# Mutating a nanobody against a cyclophilin-like domain

The target is a cyclophilin-like domain-containing protein from Oscillospiraceae: MQTIEIIASGQTFTAALNGSKAAQALAAKLPLTITMQELHGNEKYHYFSDTLPADAQRVGTIRAGDLMLYGSDCLVLFYQTFSTAHTYTPLGSITDPSGLAEALGSDRVQVTFRAAEG

The starting binder is a 124-residue nanobody (VHH): QVQLVESGGGLVQPGGSLRLSCAASGFTLRRYLVGWFRQDPGKEREFVAALEPDSDVAAYADSVKGRFTISRDNAKNTLYLQMNNPKPEDTAVYYCARPKGIPLGYSPSDFDYWGQGTQVTVSS

Here is the predicted structure of the unmutated complex.
């Protein structure tokens, strides 16, 4: 529904947010610059101080570039493709995740989320 | 400060039932994945059950599926394990645990905060 930009290490990635209530709530927080923490070599995460309207479901396969909400307050940006038993609320995905893993790196990273001009 | 305190252990007959409790403080239980593990002396801790944050989705070890039920009471910030039809092989110290973030799987190494445990003994 809405196109946003995700910026890390000077590289810009275009993502599409879905129309869920959670995605709309995330969009209302933009522009957002946060320090995301590393997890397991496949994802970066950030806990908000407030909650978003979660609708968690089994997703089965995570794909690089997926943007998800874990629980009701944890934003997750994935940069590897893998299978999971965890539940998430899907928020959207990066259209072309080429170079995303390198831009995010192996440690905590500053990431900016902003609305794209259409 | 994150704290987890297990209670409700004791002696139970095979085929009976027992409910374990885990009182959590220092964090909101429903916001994190939380789970139960168990350990025999001299062995590694093994996964029993986990409950996903903000949902009723649970995972169970094959050895307890259909007999044990994990649940939580968000108002009391308490996690439960209902142990129905326990068997002698279920005798162990039971721990509740929480990771710092999102665990990769359900191994003990994916979890960071642990209670002190409560003993369950199933008589033979």
């Amino acid at each position: 529904m809405q196109t946003i930009e995700i910026i890390a290490s000077g590289q810009t990635f275009t993502a599409a947010l879905n129309g869920s209530k959670a995605a709309q709530a995330l969009a209302a927080k933009l522009p957002l610059t946060i320090t995301m923490q590393e997890l397991h070599g496949n994802e970066k995460y950030h806990y908000f101080s407030d909650t978003l309207p979660a609708d968690a479901q089994r997703v089965g396969t995570i794909r690089a570039g997926d943007l998800m909400l874990y629980g009701s307050d944890c934003l997750v940006l994935f940069y590897q493709t893998f299978s999971t038993a965890h539940t998430y609320t899907p928020l959207g995905s990066i259209t072309d995740p080429s170079g995303l893993a390198e831009a995010l790196g192996s440690d905590r990273v500053q990431v900016t989320f902003r609305a794209a001009e259409g | 400060q994150v704290q987890l305190v297990e209670s409700g252990g004791g002696l139970v007959q095979p085929g009976g039932s027992l409910r374990l409790s885990c009182a959590a403080s220092g964090f909101t239980l429903r916001r994190y994945l939380v789970g139960w593990f168990r350990q025999d002396p001299g062995k590694e801790r093994e996964f029993v059950a986990a409950l996903e944050p903000d949902s009723d989705v649970a995972a169970y070890a094959d050895s307890v599926k259909g007999r044990f039920t994990i649940s939580r009471d968000n108002a009391k910030n308490t996690l439960y394990l209902q142990m129905n039809n326990p068997k002698p092989e279920d005798t162990a110290v039971y721990y509740c645990a929480r990771p710092k973030g999102i665990p990769l799987g359900y191994s003990p190494s994916d979890f960071d905060y642990w209670g002190q445990g409560t003993q369950v003994t199933v008589s033979s």

Residues are numbered sequentially along each chain, not by an antibody scheme. The site combines target strands bearing L39, E43, Y45, Y47, Y70 and V76 with loops bearing H40, R58, G71, S72 and A85 through Y88. The nanobody's CDR1 touches Y47, its CDR2 lies across R58, Y70 to S72, H86 and T87, and its CDR3 meets L39, H40, Y70 and H86.

All structures and effects here come from computational predictions of the interface, not from measurements. Each mutant is built on and compared with the template, the best design so far.

## 1. Y32D/L33F

In CDR1, Y32 rests against the target's Y47, while L33 only grazes its Y70 and H86. With both replaced, the modelled interaction gets weaker, and the nanobody has no reliable placement. Losing the aromatic contact or adding bulk at 33 could be responsible.

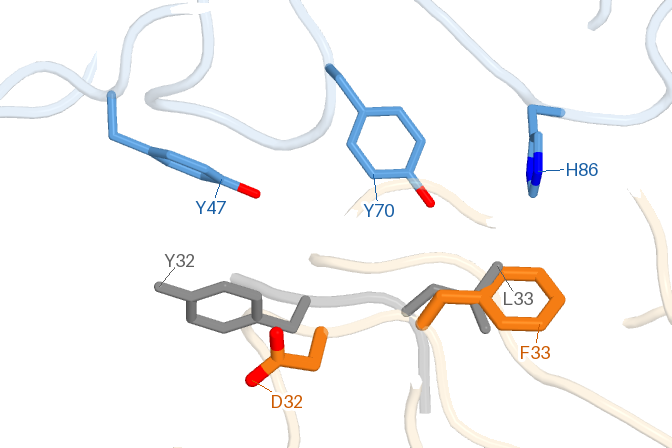
Y32D/L33F near target Y47, Y70 and H86, with old side chains gray, new ones orange and target residues blue. Throughout, dashed lines are the polar contacts of just the one model drawn; a bond that most other predictions lack is treated as absent in the text.

## 2. R31D/P53L

R31 in CDR1 brushes the target's D73, and P53 in CDR2 sits against its Y70 and G71. This pair is predicted to be very harmful and leaves the binding geometry uncertain. Aspartate might repel D73 and leucine might crowd the surface, but the effects cannot be separated.

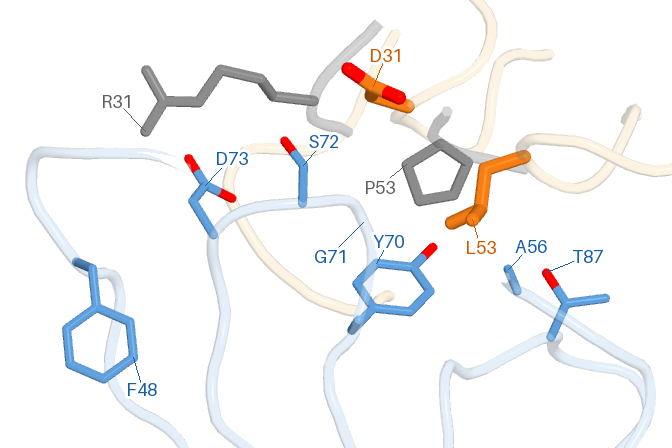
R31D/P53L with target Y70, G71, S72 and D73.

## 3. R31Y/Y32I

These substitutions replace the arginine near target D73 and the tyrosine on target Y47. The modelled interaction weakens, with no dependable structure to inspect. Both mutants lacking Y32 have lost ground, though each carries another change.

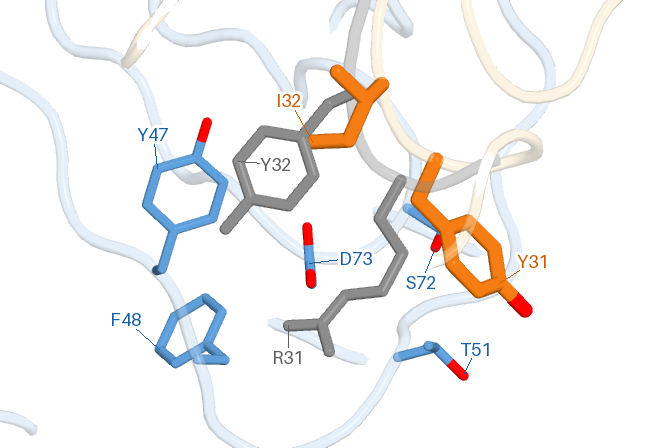
R31Y/Y32I with target Y47, S72 and D73.

## 4. L33V

Here the only change shortens L33, which has little contact with target Y70 and H86. It is predicted to be harmful, and the complex cannot be placed with confidence. Such faint contacts don't explain the loss; leucine may help support the nanobody's own loops.

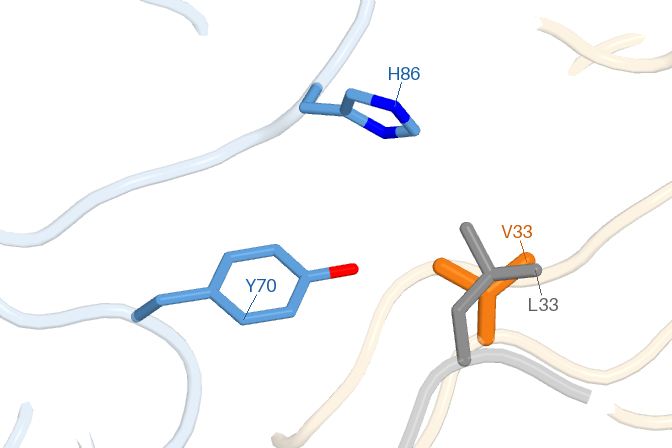
L33V with target Y70 and H86.

## 5. P53F

A large aromatic ring replaces the compact proline lying on target Y70 and G71. The modelled interaction gets much weaker, and no convincing arrangement emerges. Phenylalanine is probably too big for a spot where CDR2 runs close to the target.

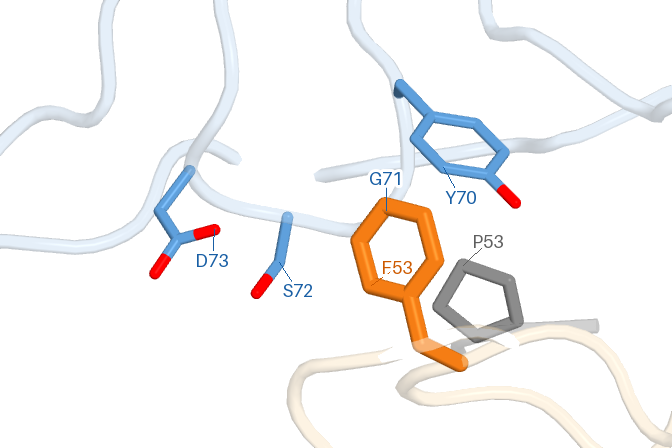
P53F with target Y70, G71, S72 and D73.

## 6. L104F

L104 in CDR3 leans on the target's H40 and hydrogen bonds to it through the binder backbone. Phenylalanine is predicted to be harmless but no improvement, so leucine stays. The ring keeps the packing on H40 without the hydrogen bond, suggesting that there is room here but that bulk alone earns little.

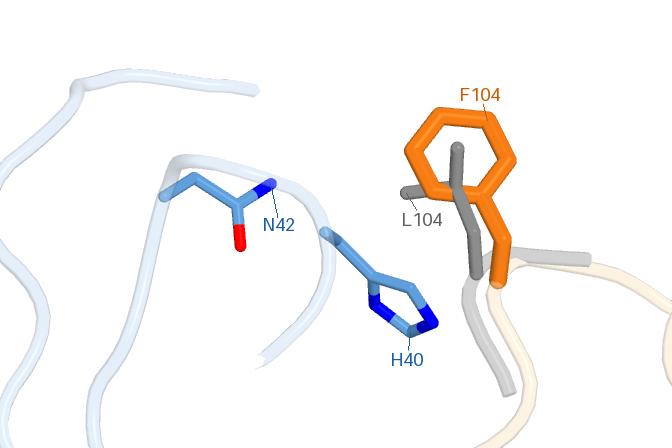
L104F with target H40 and N42.

## 7. P53S

A small polar residue now replaces the proline on target Y70 and G71. The modelled interaction is essentially unchanged, and the template keeps P53.

Serine makes only glancing contacts. Elsewhere, binder I102 leaves target H86, binder L33 and the G105 backbone engage it, and binder Y106 reaches target A85. Beside P53F, this suggests that small size matters more than proline's ring.

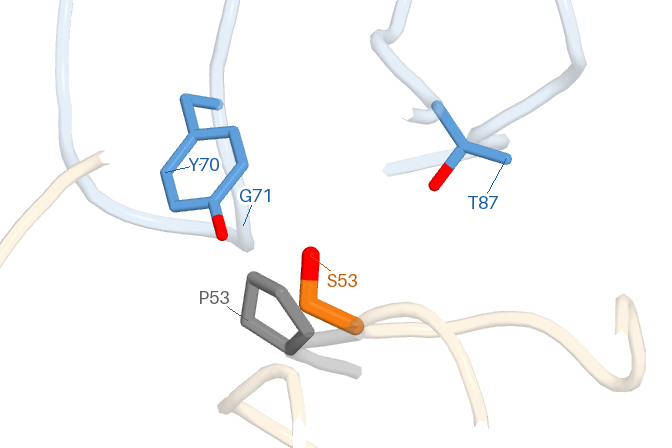
P53S with target Y70, G71 and T87.

## 8. G101Y/I102Y

In CDR3, G101 scarcely reaches the target's Y47, while I102 nestles against its L39, Y70 and H86. With tyrosine at both positions, the modelled interaction gets stronger, and this mutant becomes the template.

Y101 only skims target Y45 and Y47. Y102 fills a pocket lined by target L39, E43, Y45, Y70, C74, V76 and Y88, hydrogen bonding to E43 and Y88 and, through its backbone, to Y47. Binder R31, L104 and Y106 also gain hydrogen bonds. The contacts point toward Y102, though neither substitution is tested alone.

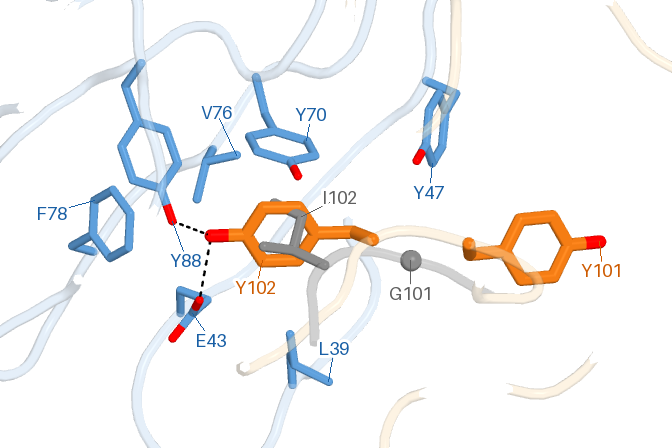
G101Y/I102Y with target L39, E43, Y47, Y70, V76 and Y88.

## 9. V57F

V57 in CDR2 lies against the target's R58 and T87. Phenylalanine is predicted to be helpful and joins the template. Its partners are the same, so the likely gain is broader coverage: a flat ring is well suited to lying along an arginine side chain.

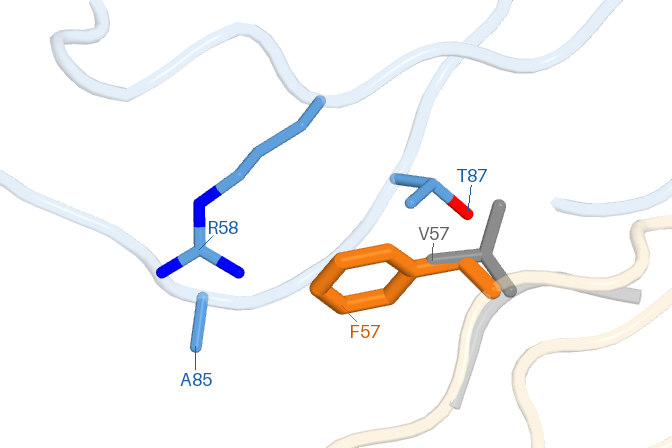
V57F with target R58, A85 and T87.

## 10. F57D

An acid replaces the ring that covers target R58 and T87. The modelled interaction becomes weaker, so F57 stays. Aspartate touches T87 but loses R58 and forms no salt bridge. Opposite charge apparently cannot make up for the lost packing.

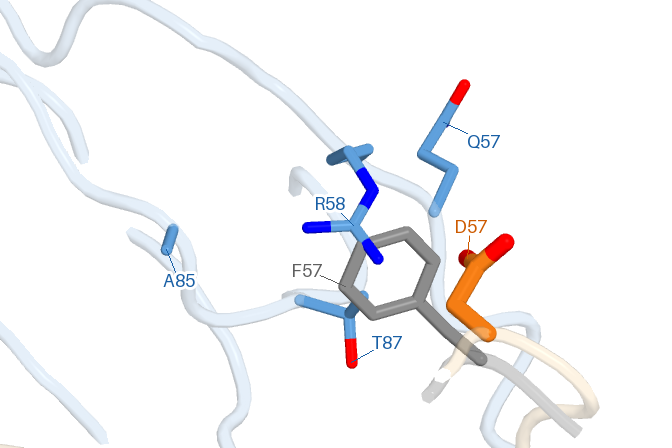
F57D with target Q57, R58, A85 and T87.

## 11. L104Y

In the current template, L104 rests on target H40 while its backbone hydrogen bonds to target H86. Tyrosine makes the modelled interaction much stronger and is carried forward.

Y104 keeps both contacts and adds a hydrogen bond to target N42. Since phenylalanine made no difference, the hydroxyl is the likely reason, although that comparison used an earlier template.

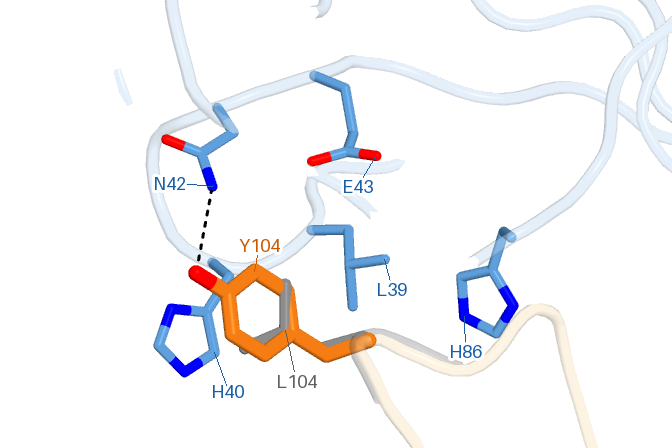
L104Y with target L39, H40, N42, E43 and H86.

## 12. D54H

D54 in CDR2 sits on the target's G71 and S72, hydrogen bonding to the serine's side chain and backbone. Histidine is predicted to be neutral, and the template retains D54.

H54 keeps the side-chain bond and reaches target A54, while binder S55 meets target T87. The bond to the S72 backbone disappears, as does the one from binder Y106 to target A85. These trades seem to cancel.

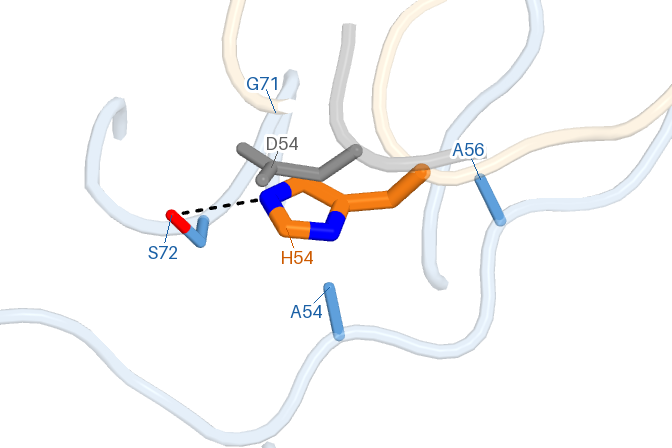
D54H with target A54, A56, G71 and S72.

## 13. Y102K

Y102 occupies the target pocket around L39, Y70 and V76, with hydrogen bonds to E43, Y88 and Y47. Lysine is predicted to be helpful, giving a new template.

K102 keeps most of the packing and the bonds to Y47 and Y88, and now forms a salt bridge with E43. Binder Y101 settles onto target Y45, while the P103 backbone loses its bond to target H86. Lysine probably suits the pocket because its hydrocarbon stem lines the walls while its charged tip meets the acid.

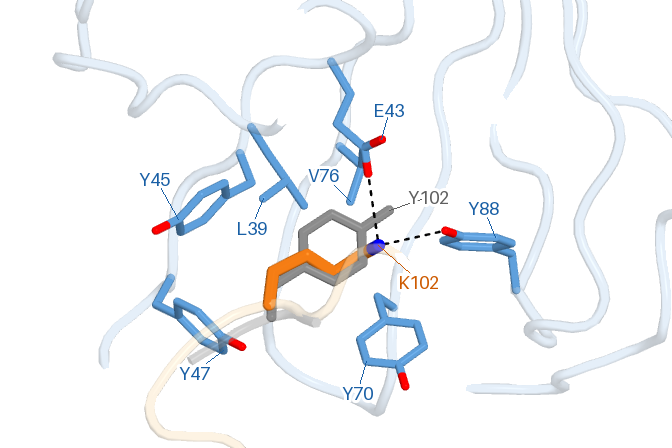
Y102K with target L39, E43, Y45, Y47, Y70, V76 and Y88.

## 14. L33Q/F57Y

L33 sits at the fringe of target Y70 and H86, and F57 covers target Q57, R58 and T87. Making both more polar weakens the modelled interaction, and neither change is kept.

Q33 gains a hydrogen bond to H86, but Y57 loses Q57, and the backbone of binder A58 no longer bonds to target R58. Either substitution could be at fault.

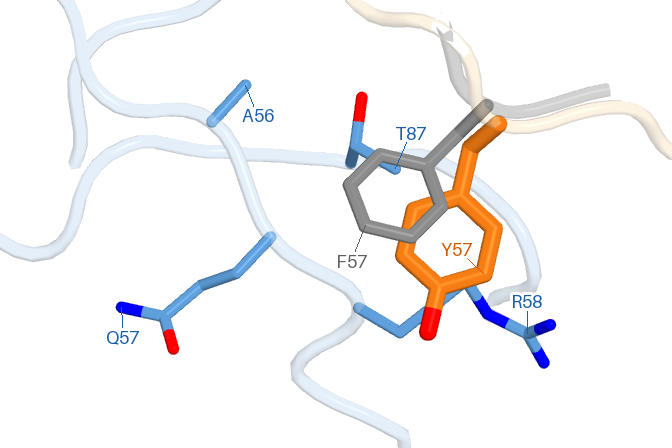
F57Y, from the L33Q/F57Y mutant, with target A56, Q57, R58 and T87.

## 15. L33Y/P53L

Both residues grow: L33, just within reach of target Y70 and H86, and P53, against target Y70 and G71. The pair is predicted to be severely harmful, and the binder's position becomes uncertain. Crowding at 53 would fit the earlier mutants, but Y33 may contribute too.

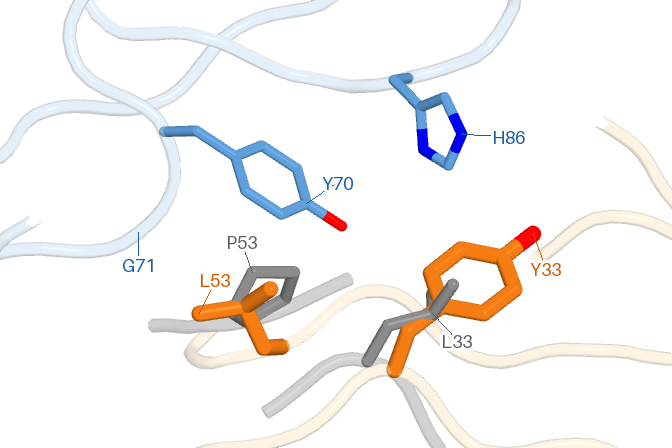
L33Y/P53L with target Y70, G71 and H86.

## 16. K102L

K102 lines the target pocket, pairing with E43 and hydrogen bonding to Y47 and Y88. With leucine, the modelled interaction gets far weaker, so lysine remains.

L102 still touches the hydrophobic walls but makes none of those polar bonds. Binder Y104 also loses target L39 and N42, and binder Y106 loses its bond to A85. A polar tip at 102 seems to help anchor the rest of CDR3.

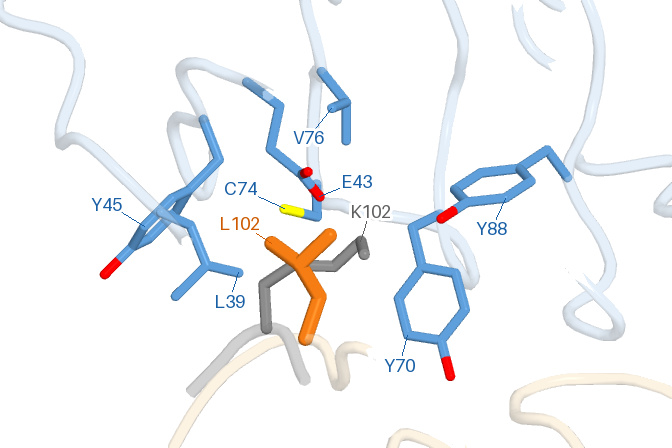
K102L with target L39, E43, Y45, Y70, C74, V76 and Y88.

## What this target wants

The best design is mutant 13, which carries V57F/G101Y/I102K/L104Y: QVQLVESGGGLVQPGGSLRLSCAASGFTLRRYLVGWFRQDPGKEREFVAALEPDSDFAAYADSVKGRFTISRDNAKNTLYLQMNNPKPEDTAVYYCARPKYKPYGYSPSDFDYWGQGTQVTVSS

Its interface is confidently modelled, and its predicted interaction is much stronger than that of the starting design.

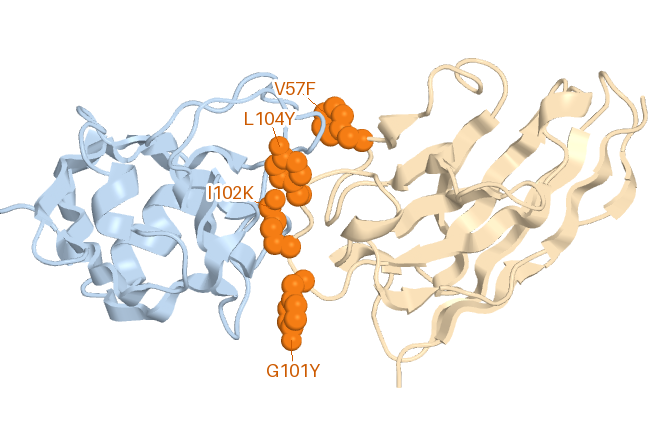
The final complex, with the target pale blue, the binder pale orange and side chains that differ from the start as orange spheres.

In CDR3, the predictions favor a long side chain with a polar tip at 102, with lysine the best tried, to pack among target L39, Y45, Y70 and V76 and reach E43 and Y88. At 104 they favor tyrosine, which covers target H40 and hydrogen bonds to N42. Binder Y101 rests on target Y45, though its own contribution is untested.

In CDR2, they favor phenylalanine at 57 over target R58 and T87, a small residue at 53 against Y70 and G71, and a hydrogen-bonding side chain at 54 for S72. Binder E52, P103 and Y106, never varied, surround target H86.

The predictions argue against bulk at 53, aspartate at 57 and a purely hydrophobic residue at 102. They also favor leaving CDR1 alone: R31 ends up in a salt bridge with target D73, and every mutant touching 31 to 33 fares worse, although only L33V is tested by itself.